# Edits to a helical minibinder against a DUF488 protein

The starting design is a 91-residue helical minibinder set against a bacterial DUF488 domain-containing protein. All structures and outcomes described here are computed predictions, and none has been measured.

Target: MIKTKRIYDPPSPDDGERLLVMRLWPRGVRKDAIDRWEKELGPSTELLRAYRAGQIDWAEFARRYRAEMREKPELLAELAKRAARGTVTLLCGCEEESKCHRGLLKAMVEGLPPAEPA

Starting design: DEDDEDFEIYESWLYELIDEIEFVTYDLRRRRISRREAYRRLRELLDELRELNREFRRKYRRSNDRERRRIRRRIRRSIRALERILRRLLQ

Predicted complex (target, then binder):
């Protein structure tokens, strides 16, 4: 299954495999807090800066982030395979899942068809 | 290898700190935060930059690699720049 959590919230045994889905390593996070760093599943730094600077709103950020992930279908498929085998927790620094790419990524992966040949 | 993966983490940490400093100063200039709050946040970022500097130097002290030297210099410059900003905020 796929879970989402803010990287700064305490780790739990229930997190399973902890995947950091950010292009840049977040401040104050030790290497041993993360099982895998999935940089390419994070929004581009240009996109994130545009959103943080108020140049685009959440709706536009979400559309662009989904477009970025659609260019990497193999990464989404791999994440789906991991989630089928156990619990995976997607980590990023945003305070709210509803306004963070970790929630968008979870929804995209859960919206994929069941595993099919190729 | 392990050393290259660690270098990427440190480089990323530096870039994140630089980006955060820029957003704090931007918010201050637009009056989105007070001078007191900006000082507090920038002070914390300076402490993180200094920790990054210590860890990076410990790990790569003996490295002659160009990228590692470039990042080492950039960390030091960032620390000095942030120290100047903090001194100005006390005035």
């Amino acid at each position: 299954m796929i879970k989402t959590k803010r990287i700064y919230d305490p780790p739990s045994p229930d997190d399973g495999e902890r995947l950091l889905v950010m292009r840049l390593w977040p401040r104050g996070v030790r290497k041993d807090a993360i099982d895998r760093w999935e940089k390419e599943l994070g929004p581009s730094t240009e996109l994130l800066r545009a959103y943080r600077a108020g140049q685009i709103d959440w709706a536009e950020f979400a559309r662009r982030y989904r477009a970025e992930m659609r260019e990497k279908p193999e990464l989404l498929a791999e994440l789906a395979k991991r989630a089928a085998r156990g619990t995976v927790t997607l980590l990023c620094g945003c305070e709210e899942e509803s306004k963070c790419h970790r929630g968008l990524l979870k929804a995209m992966v859960e919206g994929l068809p069941p595993a099919e040949p190729a | 290898d392990e050393d290259d993966e660690d270098f990427e983490i440190y480089e990323s940490w530096l870039y994140e700190l630089i980006d955060e400093i820029e957003f704090v100063t931007y918010d201050l200039r637009r009056r989105r935060i007070s001078r007191r709050e900006a000082y507090r946040r920038l002070r914390e970022l300076l402490d993180e930059l200094r920790e990054l500097n210590r860890e990076f130097r410990r790990k790569y002290r003996r490295s002659n690699d160009r990228e590692r030297r470039r990042i080492r210099r950039r960390i030091r410059r960032s620390i000095r720049a942030l120290e100047r900003i903090l001194r100005r905020l006390l005035q």

The binder lies on the target mainly through helix 1. At one end, its E5 and D6 form salt bridges with target K31, and its E8 with K39. Binder I9, S12 and Y15 cover a hydrophobic patch made of target L24, W25 and W37. Target R27 meets binder E16, L17 and E20, along with L45 and E48 from helix 2. Farther on, binder D19 and E22 pair with target R49, binder E20 pairs with R52, and binder F23 rests on R52 and A53.

Edits always name binder residues. Each mutant is compared with the baseline, the best design up to that point.

## 1. E16D

E16D is predicted to be neutral and is not kept. The shorter acid stays against target R27 and gains a salt bridge to it, while binder E22 loses its bridge to target R49. The gain and loss may offset each other.

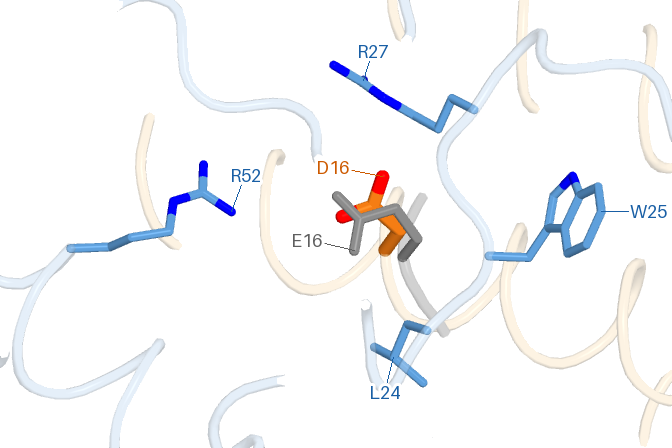
E16D near target L24, W25, R27 and R52, with the old side chain gray, the new one orange and target residues blue. Dashes in these pictures mark polar contacts in a single prediction; some don't hold up in repeat predictions, and the text doesn't count them.

## 2. E8W

E8W ranks lower than the baseline. The glutamate lies against target W37 and pairs with K39, whereas the mutant cannot be placed reliably. Tryptophan has no charge to offer the lysine and may be too bulky here.

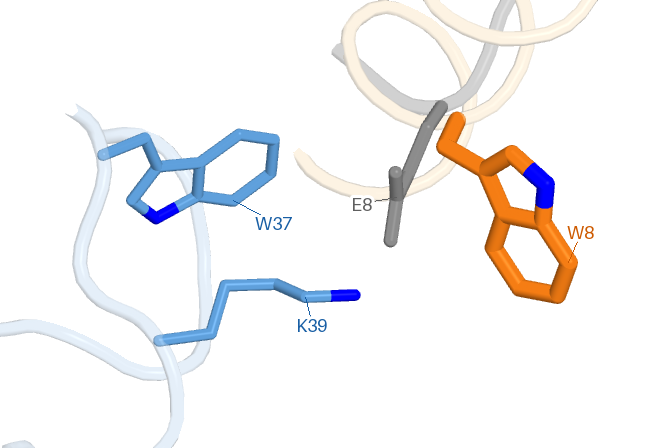
E8W laid onto the baseline pose, beside target W37 and K39.

## 3. D19L

D19L comes out level in the prediction, and the baseline stands. Leucine gives up the salt bridge to target R49 and only grazes L24 and R49. Binder I9 also loses contact with target W37, and binder S12 with L24. The charge at position 19 appears dispensable.

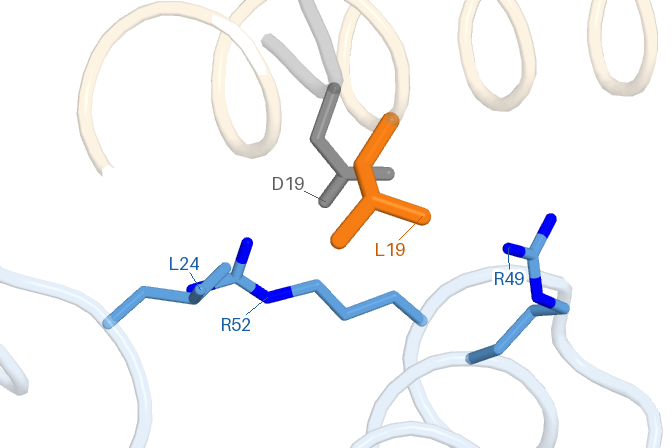
D19L with target L24, R49 and R52.

## 4. F23A

F23A leaves the ranking about the same and is set aside. It removes a ring that rests on target R52 and A53, and the mutant's pose is uncertain. The contacts do not explain why this is tolerated.

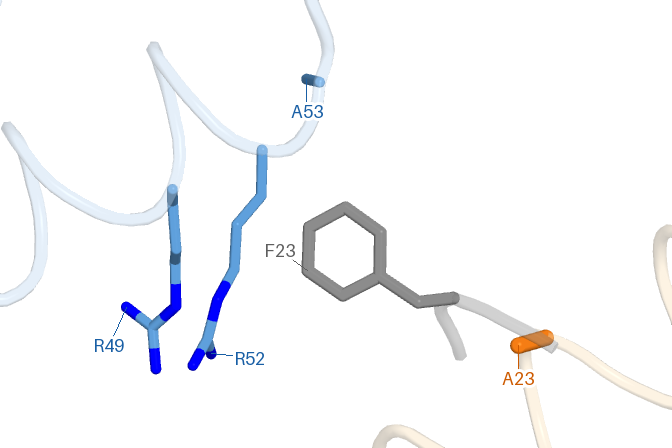
F23A beside target R49, R52 and A53.

## 5. E8D + E20N

By the model, E8D + E20N is less likely to bind. In the baseline, E8 pairs with target K39, while E20 touches target R27 and pairs with R52. The mutant has no dependable pose, and the cause could be the shorter reach at 8, the missing charge at 20, or both.

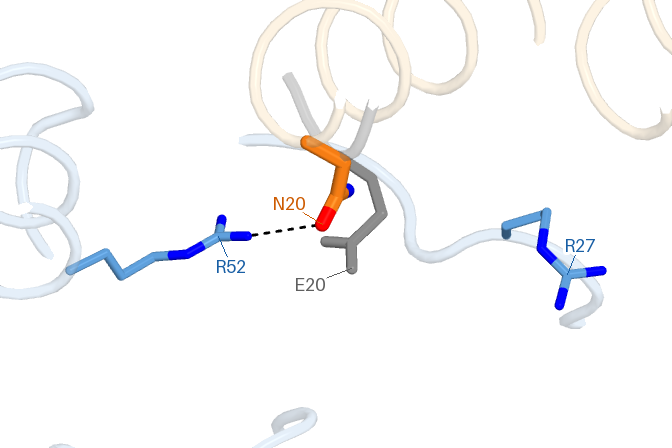
E20N near target R27 and R52.

## 6. W13H + Y15I + D19L + L45T

W13H + Y15I + D19L + L45T ranks higher and becomes the baseline. Binder W13 skims target W25, R27 and G28, and the smaller histidine skims only R27. Isoleucine at 15 preserves the nonpolar contact with target L24. Leucine at 19 exchanges a salt bridge for glancing contact with target L24, T45 and R49.

Threonine at binder position 45 gives up the leucine's packing against target R27, and binder E20 loses its bridge to R52. These changes are mostly losses and do not explain the gain, which cannot be assigned to any single edit.

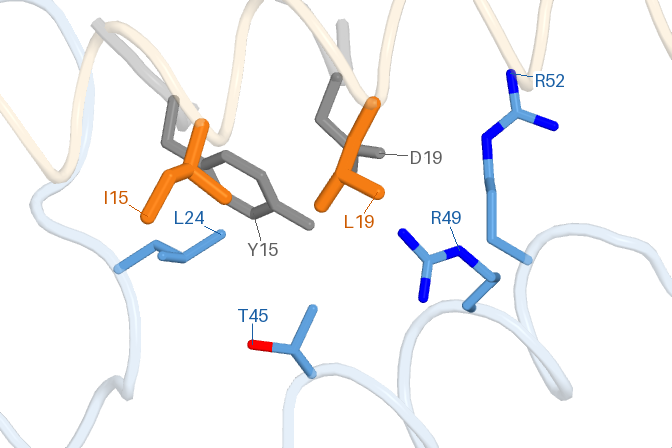
D19L and Y15I with target L24, T45, R49 and R52.

## 7. S12I + E20Q

S12I + E20Q comes out far behind in the prediction. Binder S12 sits against target L24 and W37 and hydrogen-bonds to the W25 backbone, while binder E20 has no persistent contact in this baseline. The mutant's placement is unresolved. Isoleucine branches at its β-carbon and may crowd the patch, although E20Q could also contribute.

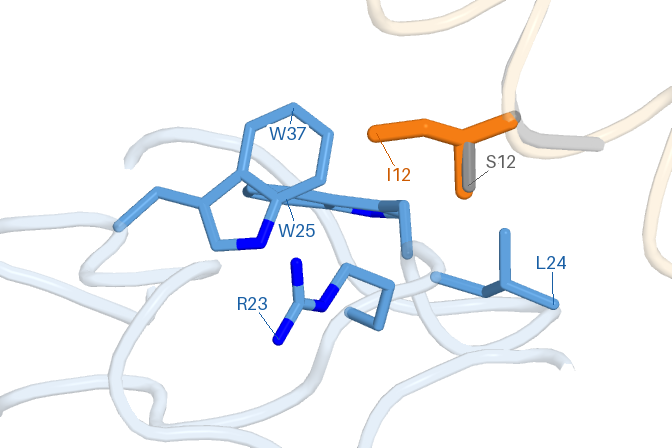
S12I laid onto the baseline pose, among target R23, L24, W25 and W37.

## 8. E16D

On the current baseline, E16D is again predicted to be neutral and is left out. This time, packing against target R27 gives way to a salt bridge with R52. An acid here seems able to use either arginine.

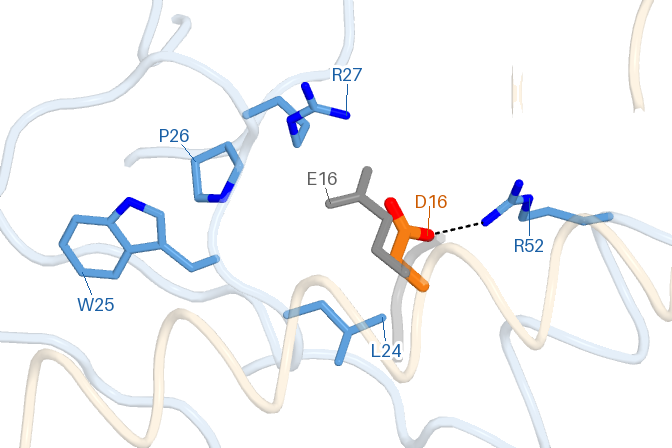
E16D with target L24, W25, P26, R27 and R52.

## 9. S12V + F23L

S12V + F23L is predicted to be strongly deleterious. Valine lacks the hydroxyl of the serine that bonds to target W25, and leucine replaces a ring lying on target R49 and R52. No reliable pose emerges. Since alanine is tolerated at 23 in the starting design, suspicion falls on another β-branched residue at 12, though the edit is not isolated.

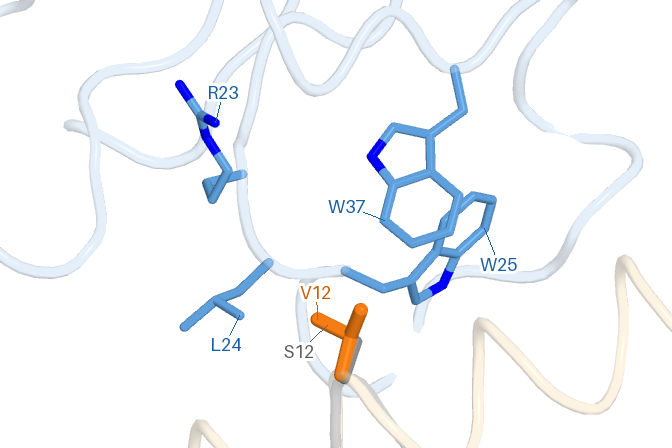
S12V superimposed on the baseline pose, with target R23, L24, W25 and W37.

## 10. E8D + I9V + L17P + Y26N

E8D + I9V + L17P + Y26N ranks far lower. In the baseline, E8 meets target W37 and K39, I9 meets target W25 and K31, L17 brushes target R27, and Y26 rests on target A53. The model cannot settle on a pose for the mutant. Proline lacks the amide hydrogen that a helix needs and may disrupt helix 1, but the other edits also trim interface side chains.

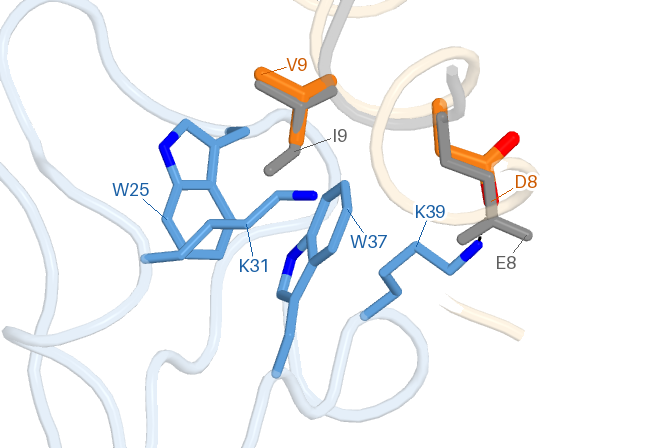
I9V and E8D near target W25, K31, W37 and K39.

## 11. D27W

D27W makes no clear difference to the ranking and is not adopted. The aspartate has no lasting contact, and tryptophan reaches only the edge of target R52 and A53. Binder E20 regains its bridge to target R52 without evident benefit.

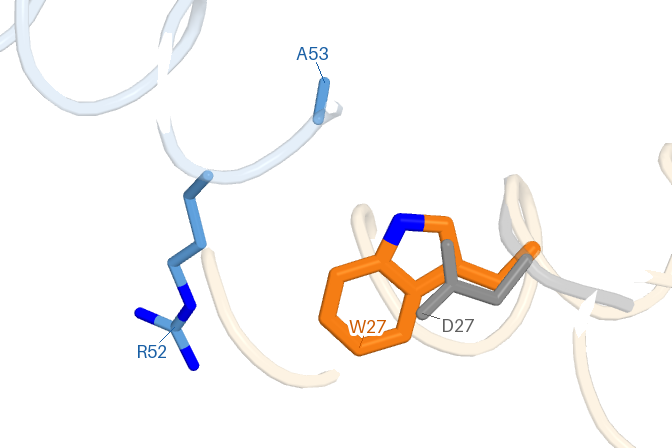
D27W beside target R52 and A53.

## 12. E8D

Alone, E8D is about as likely to bind as the baseline, by the model, and E8 stays. Aspartate retains both the packing against target W37 and the bridge to K39. This suggests that the accompanying edits matter more in mutants 5 and 10, although mutant 5 has a different background.

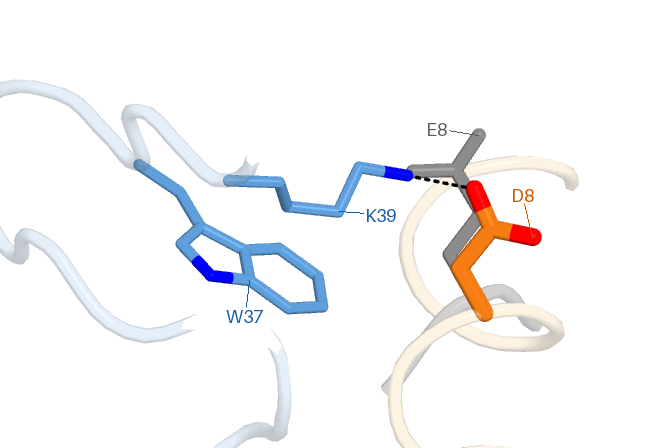
E8D with target W37 and K39.

## 13. E2D

E2D ties with the baseline and is not carried forward. Either acid forms a salt bridge with target K31, so side-chain length seems to matter little this near the binder's N-terminus.

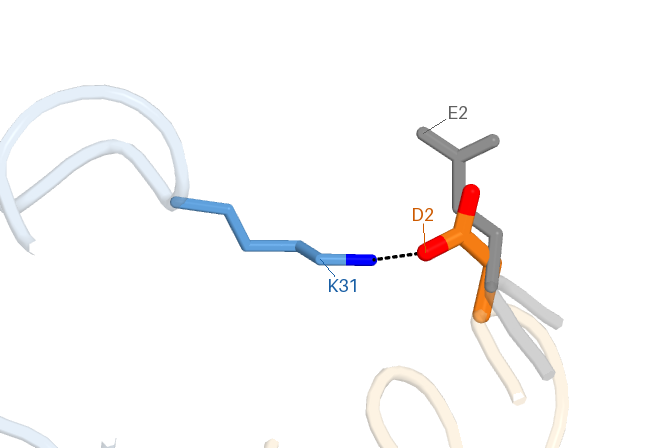
E2D beside target K31.

## 14. S12Q

S12Q is predicted to be beneficial and joins the baseline. Glutamine keeps the contacts with target L24 and W37 but loses the hydrogen bond to the W25 backbone. New packing appears along the helix, where binder H13, E16 and L17 meet target W25, L24 and R27, respectively. Binder E2 loses its bridge to target K31.

The gain plausibly comes from closer seating of the middle of helix 1. Position 12 evidently accepts a larger residue, and glutamine, unlike isoleucine and valine, is slender near the backbone and well suited to a helix.

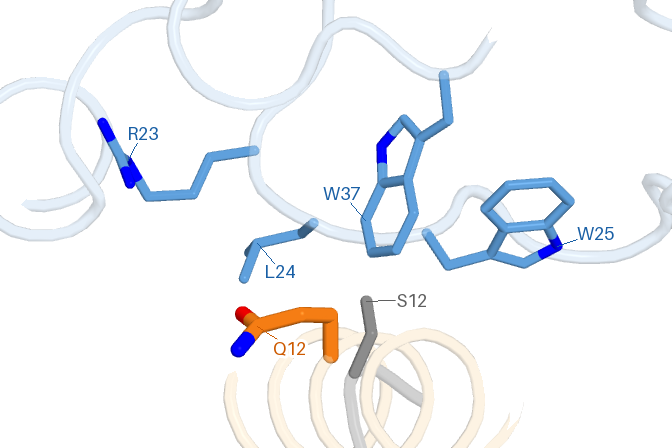
S12Q among target R23, L24, W25 and W37.

## 15. F23A + L90A

F23A + L90A comes out ahead in the prediction, and both edits are kept. Where phenylalanine covers target R49, R52 and A53, alanine touches only R52. Position 90, in helix 3, makes no sustained contact before or after.

Binder L19 now lies against target T45, and binder E2 recovers its bridge to K31. Binder E20 loses a bridge to target R52, and binder T45 a hydrogen bond to R27. Removing the ring may let helix 1 settle differently, but F23A alone is neutral in the starting design, and an indirect effect of L90A remains possible.

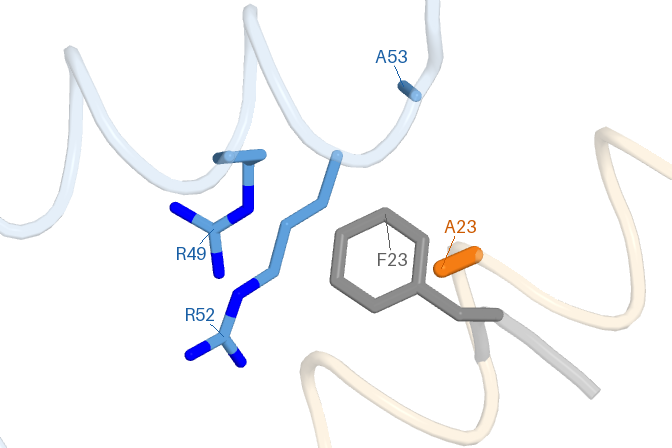
F23A with target R49, R52 and A53.

## 16. T25L

T25L ranks alongside the baseline, which is retained. Neither threonine nor leucine engages the target consistently, so the added nonpolar surface probably has nothing there to cover.

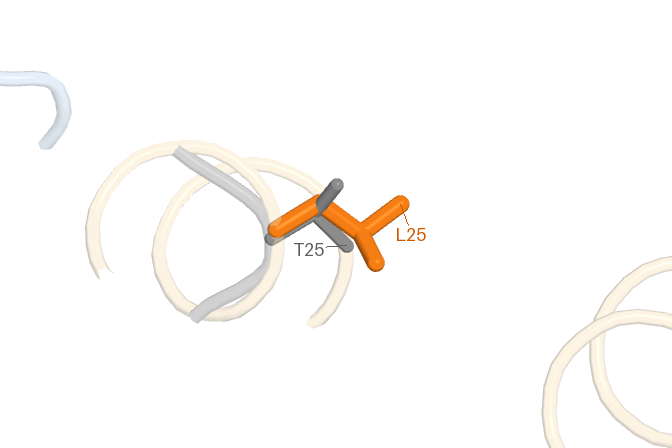
T25L, with no target residue near enough to be drawn.

## 17. E16A + L17A + E44Q + E48R

By the model, E16A + L17A + E44Q + E48R is much less likely to bind. The original residues surround target R27: binder E16, L17 and E48 press against it, E48 also forms a salt bridge with it, and E44 grazes it. E16 additionally contacts target L24 and pairs with R52.

The mutant has no well-defined pose. The alanines remove packing surface, and the edits together strip negative charge and put an arginine where an acid faced target R27. Loss of this cradle is a likely cause, with each edit's share unknown.

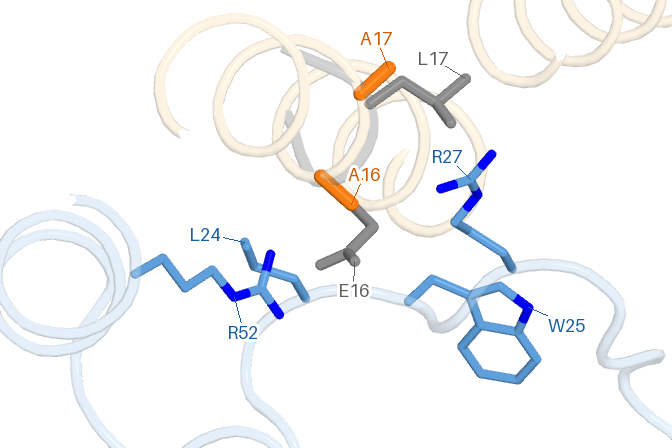
E16A and L17A laid onto the baseline pose, near target L24, W25, R27 and R52.

## 18. E20D + E22I

E20D + E22I ranks far below the baseline. Aspartate at 20 preserves the glutamate's bridge to target R27, but isoleucine at 22 loses the bridge to target R49 and finds no stable replacement. Binder L19 shifts from target T45 to L24, and binder T45 gains a hydrogen bond to target R27.

The lost pairing with R49 is a plausible cause. Mutant 1 tolerates that loss, but it still has binder D19 to serve the same arginine. A contribution from E20D cannot be excluded.

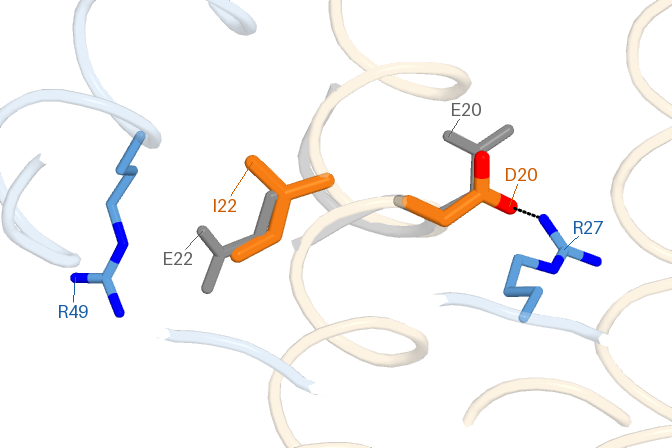
E20D and E22I with target R27 and R49.

## 19. E2S + Y26Q

E2S + Y26Q is predicted to be neutral, so the baseline is unchanged. Serine replaces the salt bridge to target K31 with a hydrogen bond, and glutamine rests on target A53 as tyrosine does. Both positions keep their partners, which may account for the tolerance.

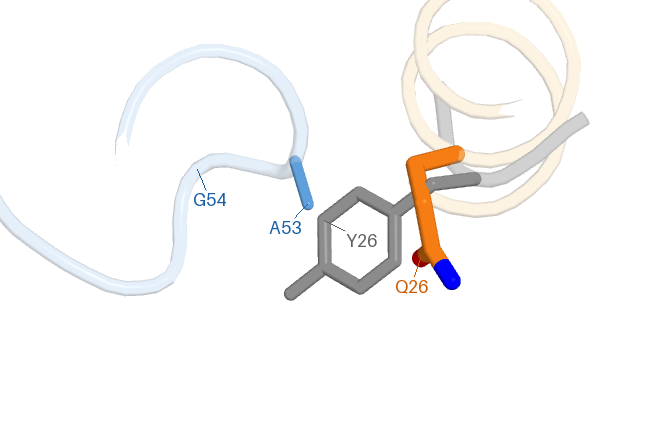
Y26Q beside target A53 and G54.

## The final design

The best design is mutant 15, which carries S12Q + W13H + Y15I + D19L + F23A + L45T + L90A. It ranks far higher than the starting design, and its interface is predicted with confidence.

Final sequence: DEDDEDFEIYEQHLIELILEIEAVTYDLRRRRISRREAYRRLRETLDELRELNREFRRKYRRSNDRERRRIRRRIRRSIRALERILRRLAQ

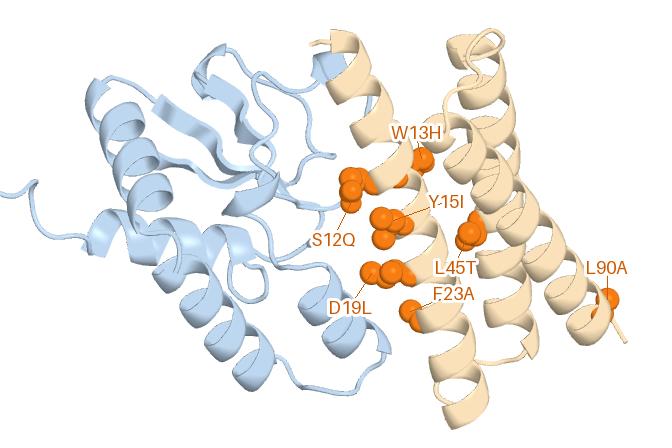
The whole final complex, with the target pale blue, the binder pale orange and side chains that differ from the start as orange spheres.

## What this target wants

The predictions favor a continuous helix that covers the hydrophobic patch and offers acids to the surrounding lysines and arginines. Binder I9, Q12, H13 and I15 carry the packing on target L24, W25 and W37. Glutamine at 12 is the only edit predicted to help on its own.

Binder E2, E5 and D6 serve target K31, an acid of either length at 8 serves K39, and binder E16 and E22 pair with target R52 and R49, respectively. Target R27 is best met by both packing and negative charge, from binder H13, E16, L17, E20 and E48. Toward the helix's far end, the favored design has leucine at 19 against target T45, L48 and R49, and a small residue at 23 against R52. Binder positions 2, 25, 26 and 27 appear tolerant.

The predictions argue against tryptophan at 8. On the less direct evidence of combined edits, they also disfavor β-branched residues at 12, proline within helix 1, leaving target R49 without an acidic partner, and stripping the packing and negative charge from around target R27.